The target is a 2'-5' RNA ligase family protein from Sciscionella. The binder, a 120-residue nanobody, addresses a site where several strands of the target are bordered by loops and the start of a helix. Every structure and outcome described here comes from computation, and none is a laboratory measurement.

Target sequence: MPEPGTTAVLVLLPEADPLLALADPGMTRPGIPAHIALSYPFLPRDQVTAAVTERIGALLAGTGPCEVVLEEISTAPGFVAVDVPSLQPLADRLRRAWPELVPYGGRFGSAPRTHLTVGMGGTDHEAALLTDRLRERLPVRGTVREAVLVTLGGAGWETLHTIPLC

Starting nanobody: QVQLQESGGGLVQPGGSLRLSCAASGSVSDMYNMGWYRQTPGNQRELVATISFRGRTEYADSLKGRFTISRENAENTVYLQMNSLKPEDTAIYYCKYVSYDSLYGAAIYWGQGTQVTVSS

Predicted starting complex, target first:
Amino acid sequence: MPEPGTTAVLVLLPEADPLLALADPGMTRPGIPAHIALSYPFLPRDQVTAAVTERIGALLAGTGPCEVVLEEISTAPGFVAVDVPSLQPLADRLRRAWPELVPYGGRFGSAPRTHLTVGMGGTDHEAALLTDRLRERLPVRGTVREAVLVTLGGAGWETLHTIPLC
Amino acid sequence: QVQLQESGGGLVQPGGSLRLSCAASGSVSDMYNMGWYRQTPGNQRELVATISFRGRTEYADSLKGRFTISRENAENTVYLQMNSLKPEDTAIYYCKYVSYDSLYGAAIYWGQGTQVTVSS
């Protein structure tokens, strides 16, 4: 579990929330609203200054895309997600601006693809069933209005800053 | 990175038992699955058993009832109890570790393997 004061830059996509209910209880479902990480973990909360939030805004604000389409499923053992390649340029800008930020010490590579996780940590059978159910529900369209900088506090994730994208 | 160390292999007579262990160390995830696969010369690795983060198990059909997988989360260790061993169980047994993150996906790691030999 992440430590309190951990931050992330996310795009929230509540239109995808019904997809998160498809995973069997043996799998772990991401929290709602459904989301795509642009940067996670980002800087610790105590290092998020006004200059940092201004820089995030300068990199992302007003740049789009205004809509995403969820259609391509990606899988790994016990893991099912939907690719969101249209958001990759936003994630790449943040990564280039803060190259010292390495996700989980490199456990997941240096430049993960932007995606919306649907279920994880299950058996391969559970992932296969989830994939079949998910295929019946795609494509799903969502509206992208903003990115959010969030931090983990005592009551869960909370928004520190909102960056308009469209 | 995650390092995996298997132990508990060796030589055993038919009908005997062995308990394999695999300990994960390094950058161990908060959420991960583990499992055992085995390989004989000239063949691909085949599933033996897996156990999910929440304790759900899968077994190769032919091995269910003789082999039991379990995990000890405090030690980041998975065990394979192998009972009623037969010569056909002779193989190199590999530990598999899959870490998960909702934002970055899944990463797969393999151990170096431990030899199990079932012979008179």

Residues are numbered sequentially along each chain, without an antibody numbering scheme. Initially, the binder's CDR3 loop reaches the target's His35, Tyr40, Phe79 and Phe108, while CDR1 and CDR2 lie near the target's Thr28 and residues 120 to 126.

## Mutant 1: positions 103 and 106

If Leu103Phe/Ala106Val is engineered into this binder, the target is predicted to find it a tighter partner. Leu103 in CDR3 rests against the target's Leu10, His35 and Tyr40. Phenylalanine keeps these neighbors and also reaches the target's Ala37 and Trp157, while Val106, like the alanine, meets the target's Phe79. Fuller occupation of a largely hydrophobic pocket is a plausible explanation, although neither edit is tested alone. The pair is carried forward.

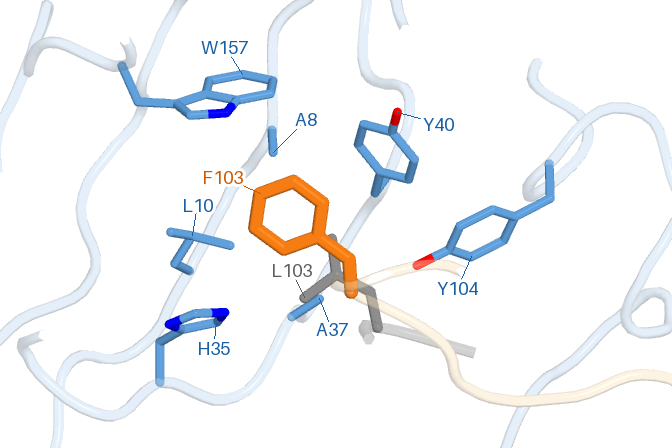
Leu103Phe is shown among the target's Leu10, His35, Ala37, Tyr40 and Trp157, with the old side chain gray, the new one orange and target residues blue. Dashes in these pictures mark polar contacts in a single prediction; only those that persist from model to model count as bonds in the text.

## Mutant 2: position 100

Applied to the running best, Tyr100Asn strongly disfavors binding in the prediction. The CDR3 tyrosine hydrogen-bonds to the backbone of the target's Pro77 and lies against its Gly78, Phe79, Met120 and Gly121. With asparagine, the binder cannot be placed reliably. Glycines leave backbone exposed for a flat ring to cover, and a short amide probably cannot do the same.

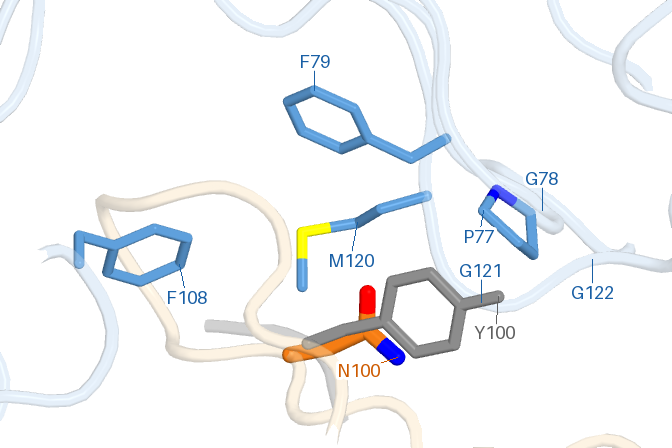
Tyr100Asn is shown with the target's Pro77, Gly78, Phe79, Met120 and Gly121.

## Mutant 3: positions 54, 101 and 109

For the Arg54Phe/Asp101Tyr/Tyr109Gln variant, we would expect weaker binding than the running best's. In CDR2, Phe54 loses arginine's hydrogen bond to the target's Thr28. In CDR3, Tyr101 trades a hydrogen bond to the target's Tyr104 for one to its Arg107 and gains contact with its Phe108, while Gln109 gives up a faint contact with that arginine. The losses apparently outweigh the gains, but the blame cannot be apportioned.

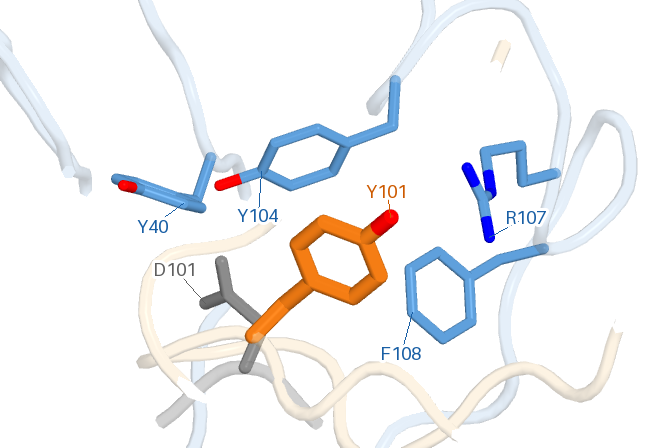
Asp101Tyr is shown with the target's Tyr104, Arg107 and Phe108.

## Mutant 4: positions 100 and 105

The computed verdict on Tyr100Glu/Gly105Thr is that it greatly destabilizes binding. No dependable binding geometry emerges. Tyr100 again loses its ring, and Gly105, which only grazes the target's Phe79, Phe108 and His115, acquires a branched side chain. Mutant 2 suggests that losing the tyrosine could suffice, so little can be concluded about the threonine.

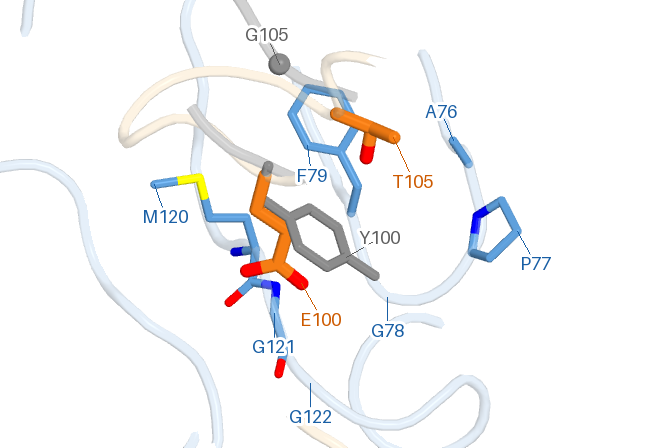
Tyr100Glu/Gly105Thr is laid onto the earlier design's pose, near the target's Pro77, Phe79 and Met120.

## Mutant 5: position 56

Adding Arg56Gln to the binder should, by prediction, make binding about the same. The CDR2 arginine forms a salt bridge with the target's Glu126. Glutamine hydrogen-bonds to that glutamate and touches the target's Thr123, so a neutral donor seems an adequate substitute. The running best keeps arginine.

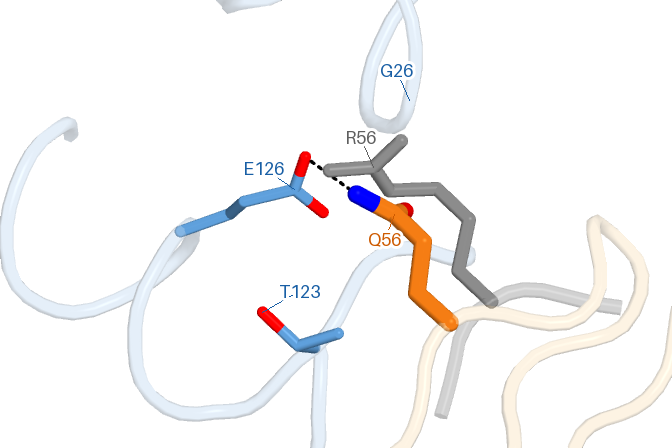
Arg56Gln is shown with the target's Thr123 and Glu126.

## Mutant 6: position 54

If Arg54Gly is introduced, the binder is predicted to become a looser partner. The hydrogen bond to the target's Thr28 disappears, and a new one from the binder's Arg56 to the backbone of the target's Gly26 does not appear to compensate. Together with mutant 3, this suggests that arginine's long, polar side chain is useful here.

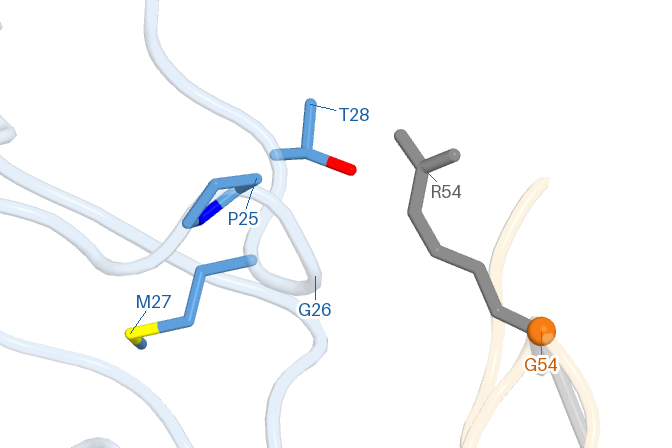
Arg54Gly is shown beside the target's Gly26, Met27 and Thr28.

## Mutant 7: position 108

Applied to the running best, Ile108Glu strongly favors predicted binding. Both the old and the new CDR3 side chain lie against the target's Pro77, so the contacts do not explain the gain. Glutamate may suit a partly exposed position better, but that is conjecture. The edit joins the running best.

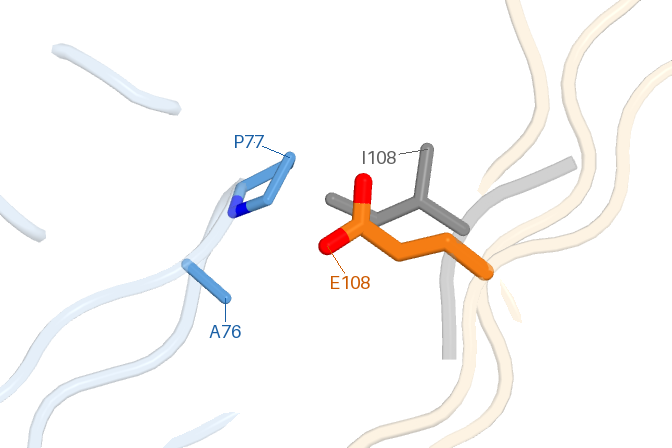
Ile108Glu is shown beside the target's Ala76 and Pro77.

## Mutant 8: position 99

For the Ser99Leu variant, we would expect binding to be weaker than the running best's. Serine, at the start of CDR3, just brushes the target's Arg107. Leucine presses against both Arg107 and Phe108 of the target, and the binder's Ser27, Asp101 and Tyr109 gain contacts with the same loop. The added contacts leave the decline unexplained, and serine stays.

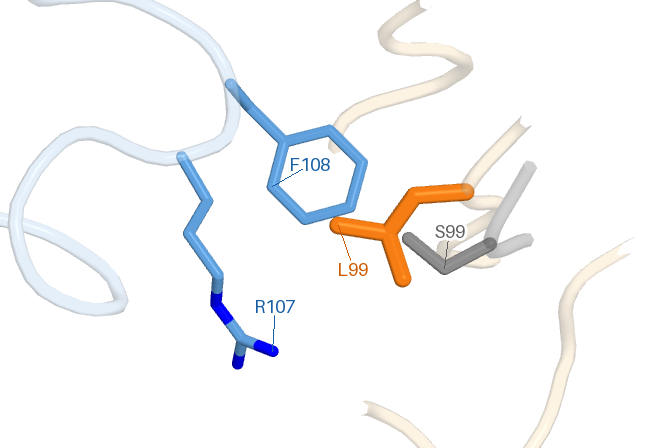
Ser99Leu is shown with the target's Arg107 and Phe108.

## Mutant 9: position 105

Gly105Tyr is computed to be destabilizing for binding. Where glycine makes only glancing contact, tyrosine settles against the target's Phe79 and Phe108. Elsewhere, the binder's Met31 loses the target's Thr28, and Arg54 shifts its hydrogen bond to that threonine's backbone. A side chain here may alter the shape of CDR3 and so change how the whole binder sits.

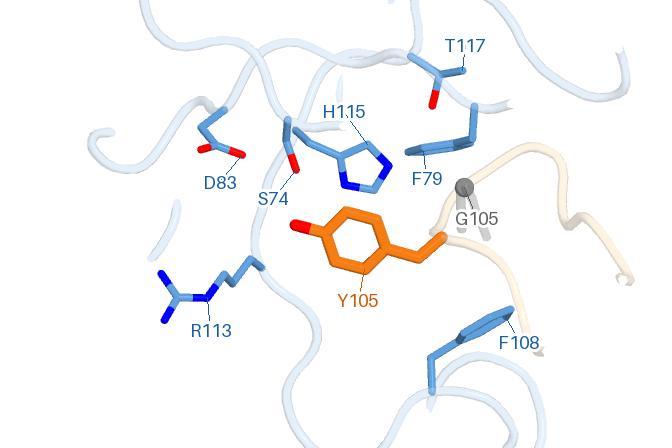
Gly105Tyr is shown among the target's Phe79, Phe108, His115 and Thr117.

## Mutant 10: positions 28 and 104

Adding Val28Ile/Tyr104Leu should leave predicted binding essentially unchanged. In CDR1, Ile28 makes a faint new contact with the target's Arg107. In CDR3, Leu104 keeps the tyrosine's contacts with the target's Tyr40, Pro103, Tyr104 and Phe108, missing only Pro112. This patch appears to accept an aliphatic side chain in place of a ring. Neither edit is adopted at this step.

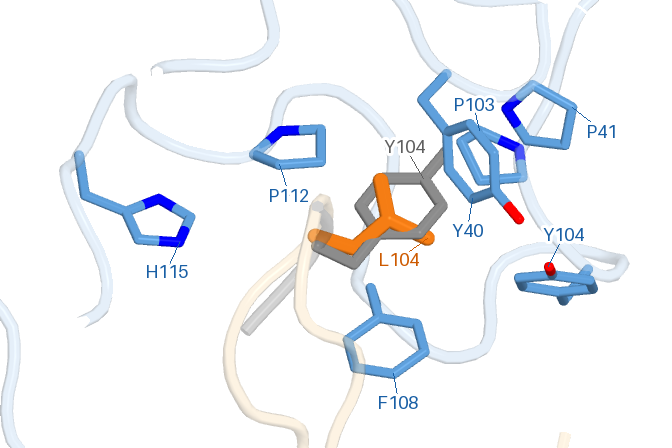
Tyr104Leu is shown with the target's Tyr40, Pro103, Tyr104, Phe108 and Pro112.

## Mutant 11: positions 58, 100 and 106

If Glu58His/Tyr100Ser/Val106Ile is engineered into the binder, the target is predicted to find it a far looser partner. The complex has no trustworthy arrangement. The edits remove Glu58's hydrogen bonds to the backbone of the target's Asp124 and His125, strip the ring from position 100, and enlarge the residue facing the target's Ala76 and Phe79. Loss of Tyr100 is the likeliest cause, given mutant 2, though the others may contribute.

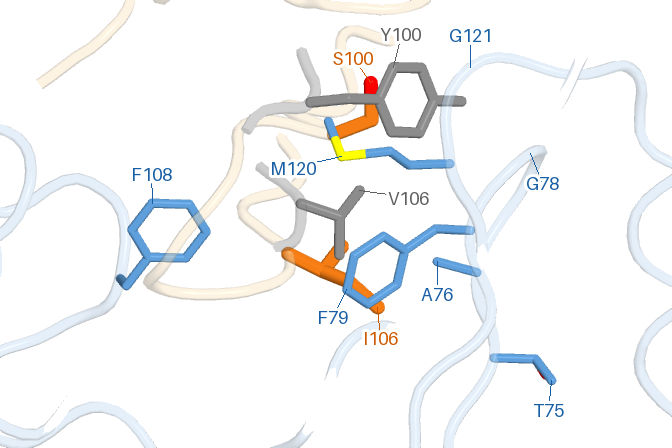
Tyr100Ser/Val106Ile is shown with the target's Ala76, Gly78, Phe79 and Met120.

## Mutant 12: positions 52, 99 and 104

Applied to the running best, Ser52Thr/Ser99Leu/Tyr104Leu favors binding in the prediction. In CDR2, Ser52 only skims the target's Gly121, whereas threonine rests on its Gly122 and Thr123. Leu99 meets the target's Phe108, and Leu104 covers the same patch as the tyrosine, now including the target's Pro112. The binder's Gln1, Gly26 and Val28 also gain contacts with the target's Gly106, Arg107 and Tyr104, respectively.

Ser99Leu is unfavorable alone, and Tyr104Leu is neutral when paired with Val28Ile. The gain may therefore come from Thr52 or from the edits acting together. All three are carried forward.

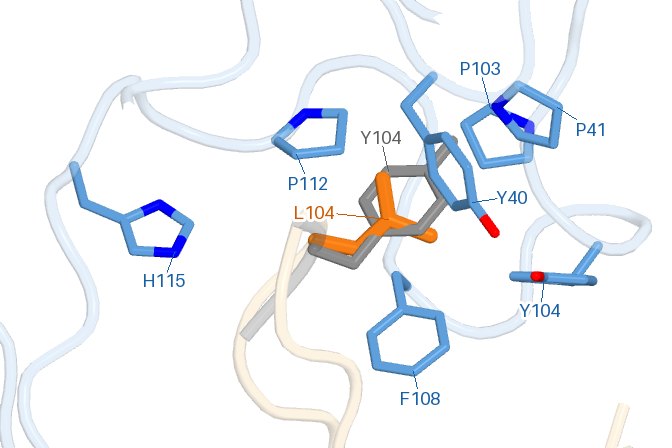
Tyr104Leu is shown among the target's Tyr40, Pro103, Tyr104, Phe108 and Pro112.

## Mutant 13: positions 102, 105 and 107

For the Ser102Asn/Gly105Glu/Ala107Met variant, we would expect much weaker binding than the running best's. Ser102 lightly touches the target's His35, Thr117 and Met120, but asparagine instead engages its Arg29 and Ile32. Glu105 meets the target's His115, and Met107 keeps alanine's contact with its Phe108. The contacts just gained by the binder's Gln1, Gly26 and Val28 vanish, suggesting that the altered CDR3 reseats the binder.

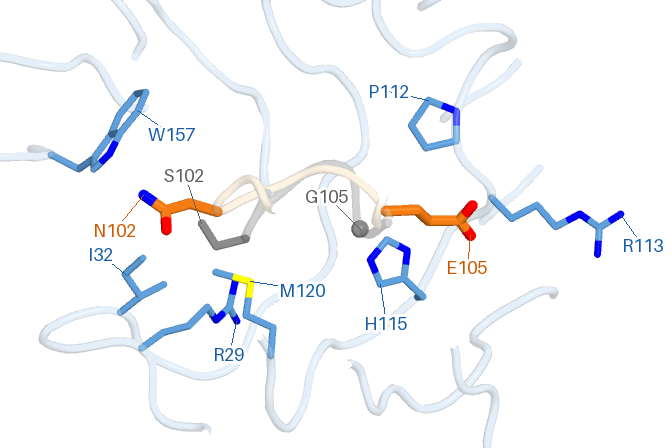
Ser102Asn/Gly105Glu is shown with the target's Arg29, Ile32 and His115.

## Mutant 14: position 58

The computed verdict on Glu58Asp is neutral for binding. The CDR2 glutamate hydrogen-bonds to the backbone of the target's Asp124 and His125, but also sits near the like charge of Asp124. The shorter aspartate retains only a slight contact with His125. Lost bonding and relieved repulsion may cancel, and glutamate stays.

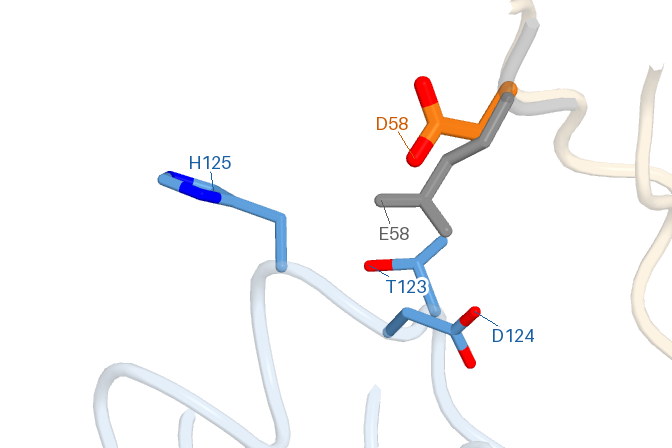
Glu58Asp is shown with the target's Thr123, Asp124 and His125.

## Mutant 15: position 105

Adding Gly105Ser is predicted to make binding much weaker. Serine contacts the target's Phe79, but the binder's Met31 and Arg54 are disturbed around the target's Thr28, as in mutant 9. Because even a small side chain is costly, bulk alone is an unlikely explanation. The loop may need a backbone conformation that glycine adopts most easily.

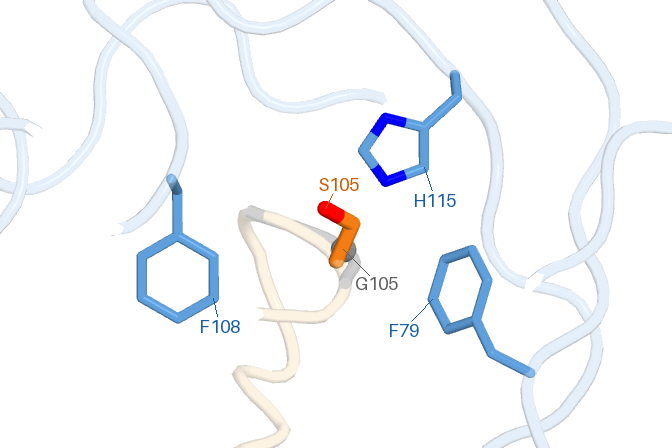
Gly105Ser is shown with the target's Phe79, Phe108 and His115.

## Mutant 16: position 56

If Arg56Lys is introduced, the target is predicted to find the binder about as good a partner as before. Lysine preserves the salt bridge to the target's Glu126 and the contact with its Thr123, while losing its Gly26. As with glutamine, a long hydrogen-bond donor seems sufficient. Arginine is retained.

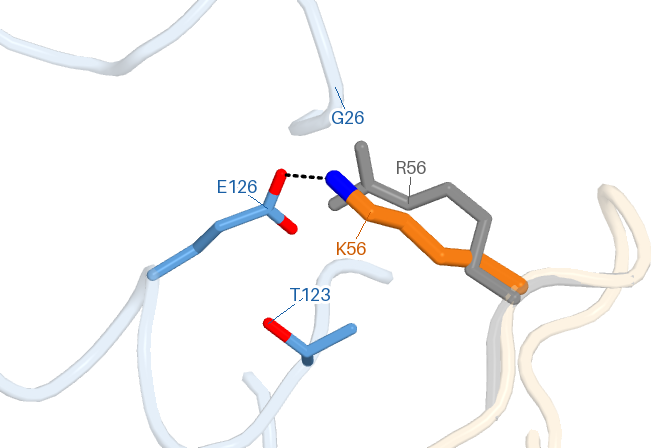
Arg56Lys is shown with the target's Gly26, Thr123 and Glu126.

## What the target favors

The overall best is mutant 12, which carries Ser52Thr/Ser99Leu/Leu103Phe/Tyr104Leu/Ala106Val/Ile108Glu relative to the start. Its interface is modelled with confidence, and its predicted binding is far better than the starting design's.

Final nanobody: QVQLQESGGGLVQPGGSLRLSCAASGSVSDMYNMGWYRQTPGNQRELVATITFRGRTEYADSLKGRFTISRENAENTVYLQMNSLKPEDTAIYYCKYVLYDSFLGVAEYWGQGTQVTVSS

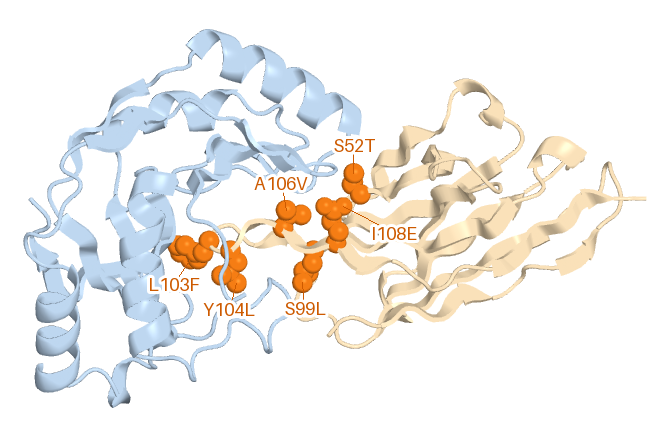
The whole final complex is shown with the target pale blue, the binder pale orange and side chains that differ from the start as orange spheres.

The predictions favor an interface centered on the binder's CDR3. They call for tyrosine at 100, covering the target's Gly78, Phe79, Met120 and Gly121, for glycine at 105, and for glutamate over isoleucine at 108. Hydrophobic side chains suit the positions between: phenylalanine at 103 toward the target's Trp157, leucine or tyrosine at 104, and valine at 106. Phe103 and Val106 are supported only as a pair, and Leu99 only alongside Thr52 and Leu104.

In CDR2, the predictions favor arginine at 54, within reach of the target's Thr28. Position 56 tolerates arginine, lysine or glutamine, and position 58 either acidic residue. The edits to avoid are polar, nonaromatic replacements of Tyr100, any side chain at 105, and removal of Arg54, even when an edit adds contacts.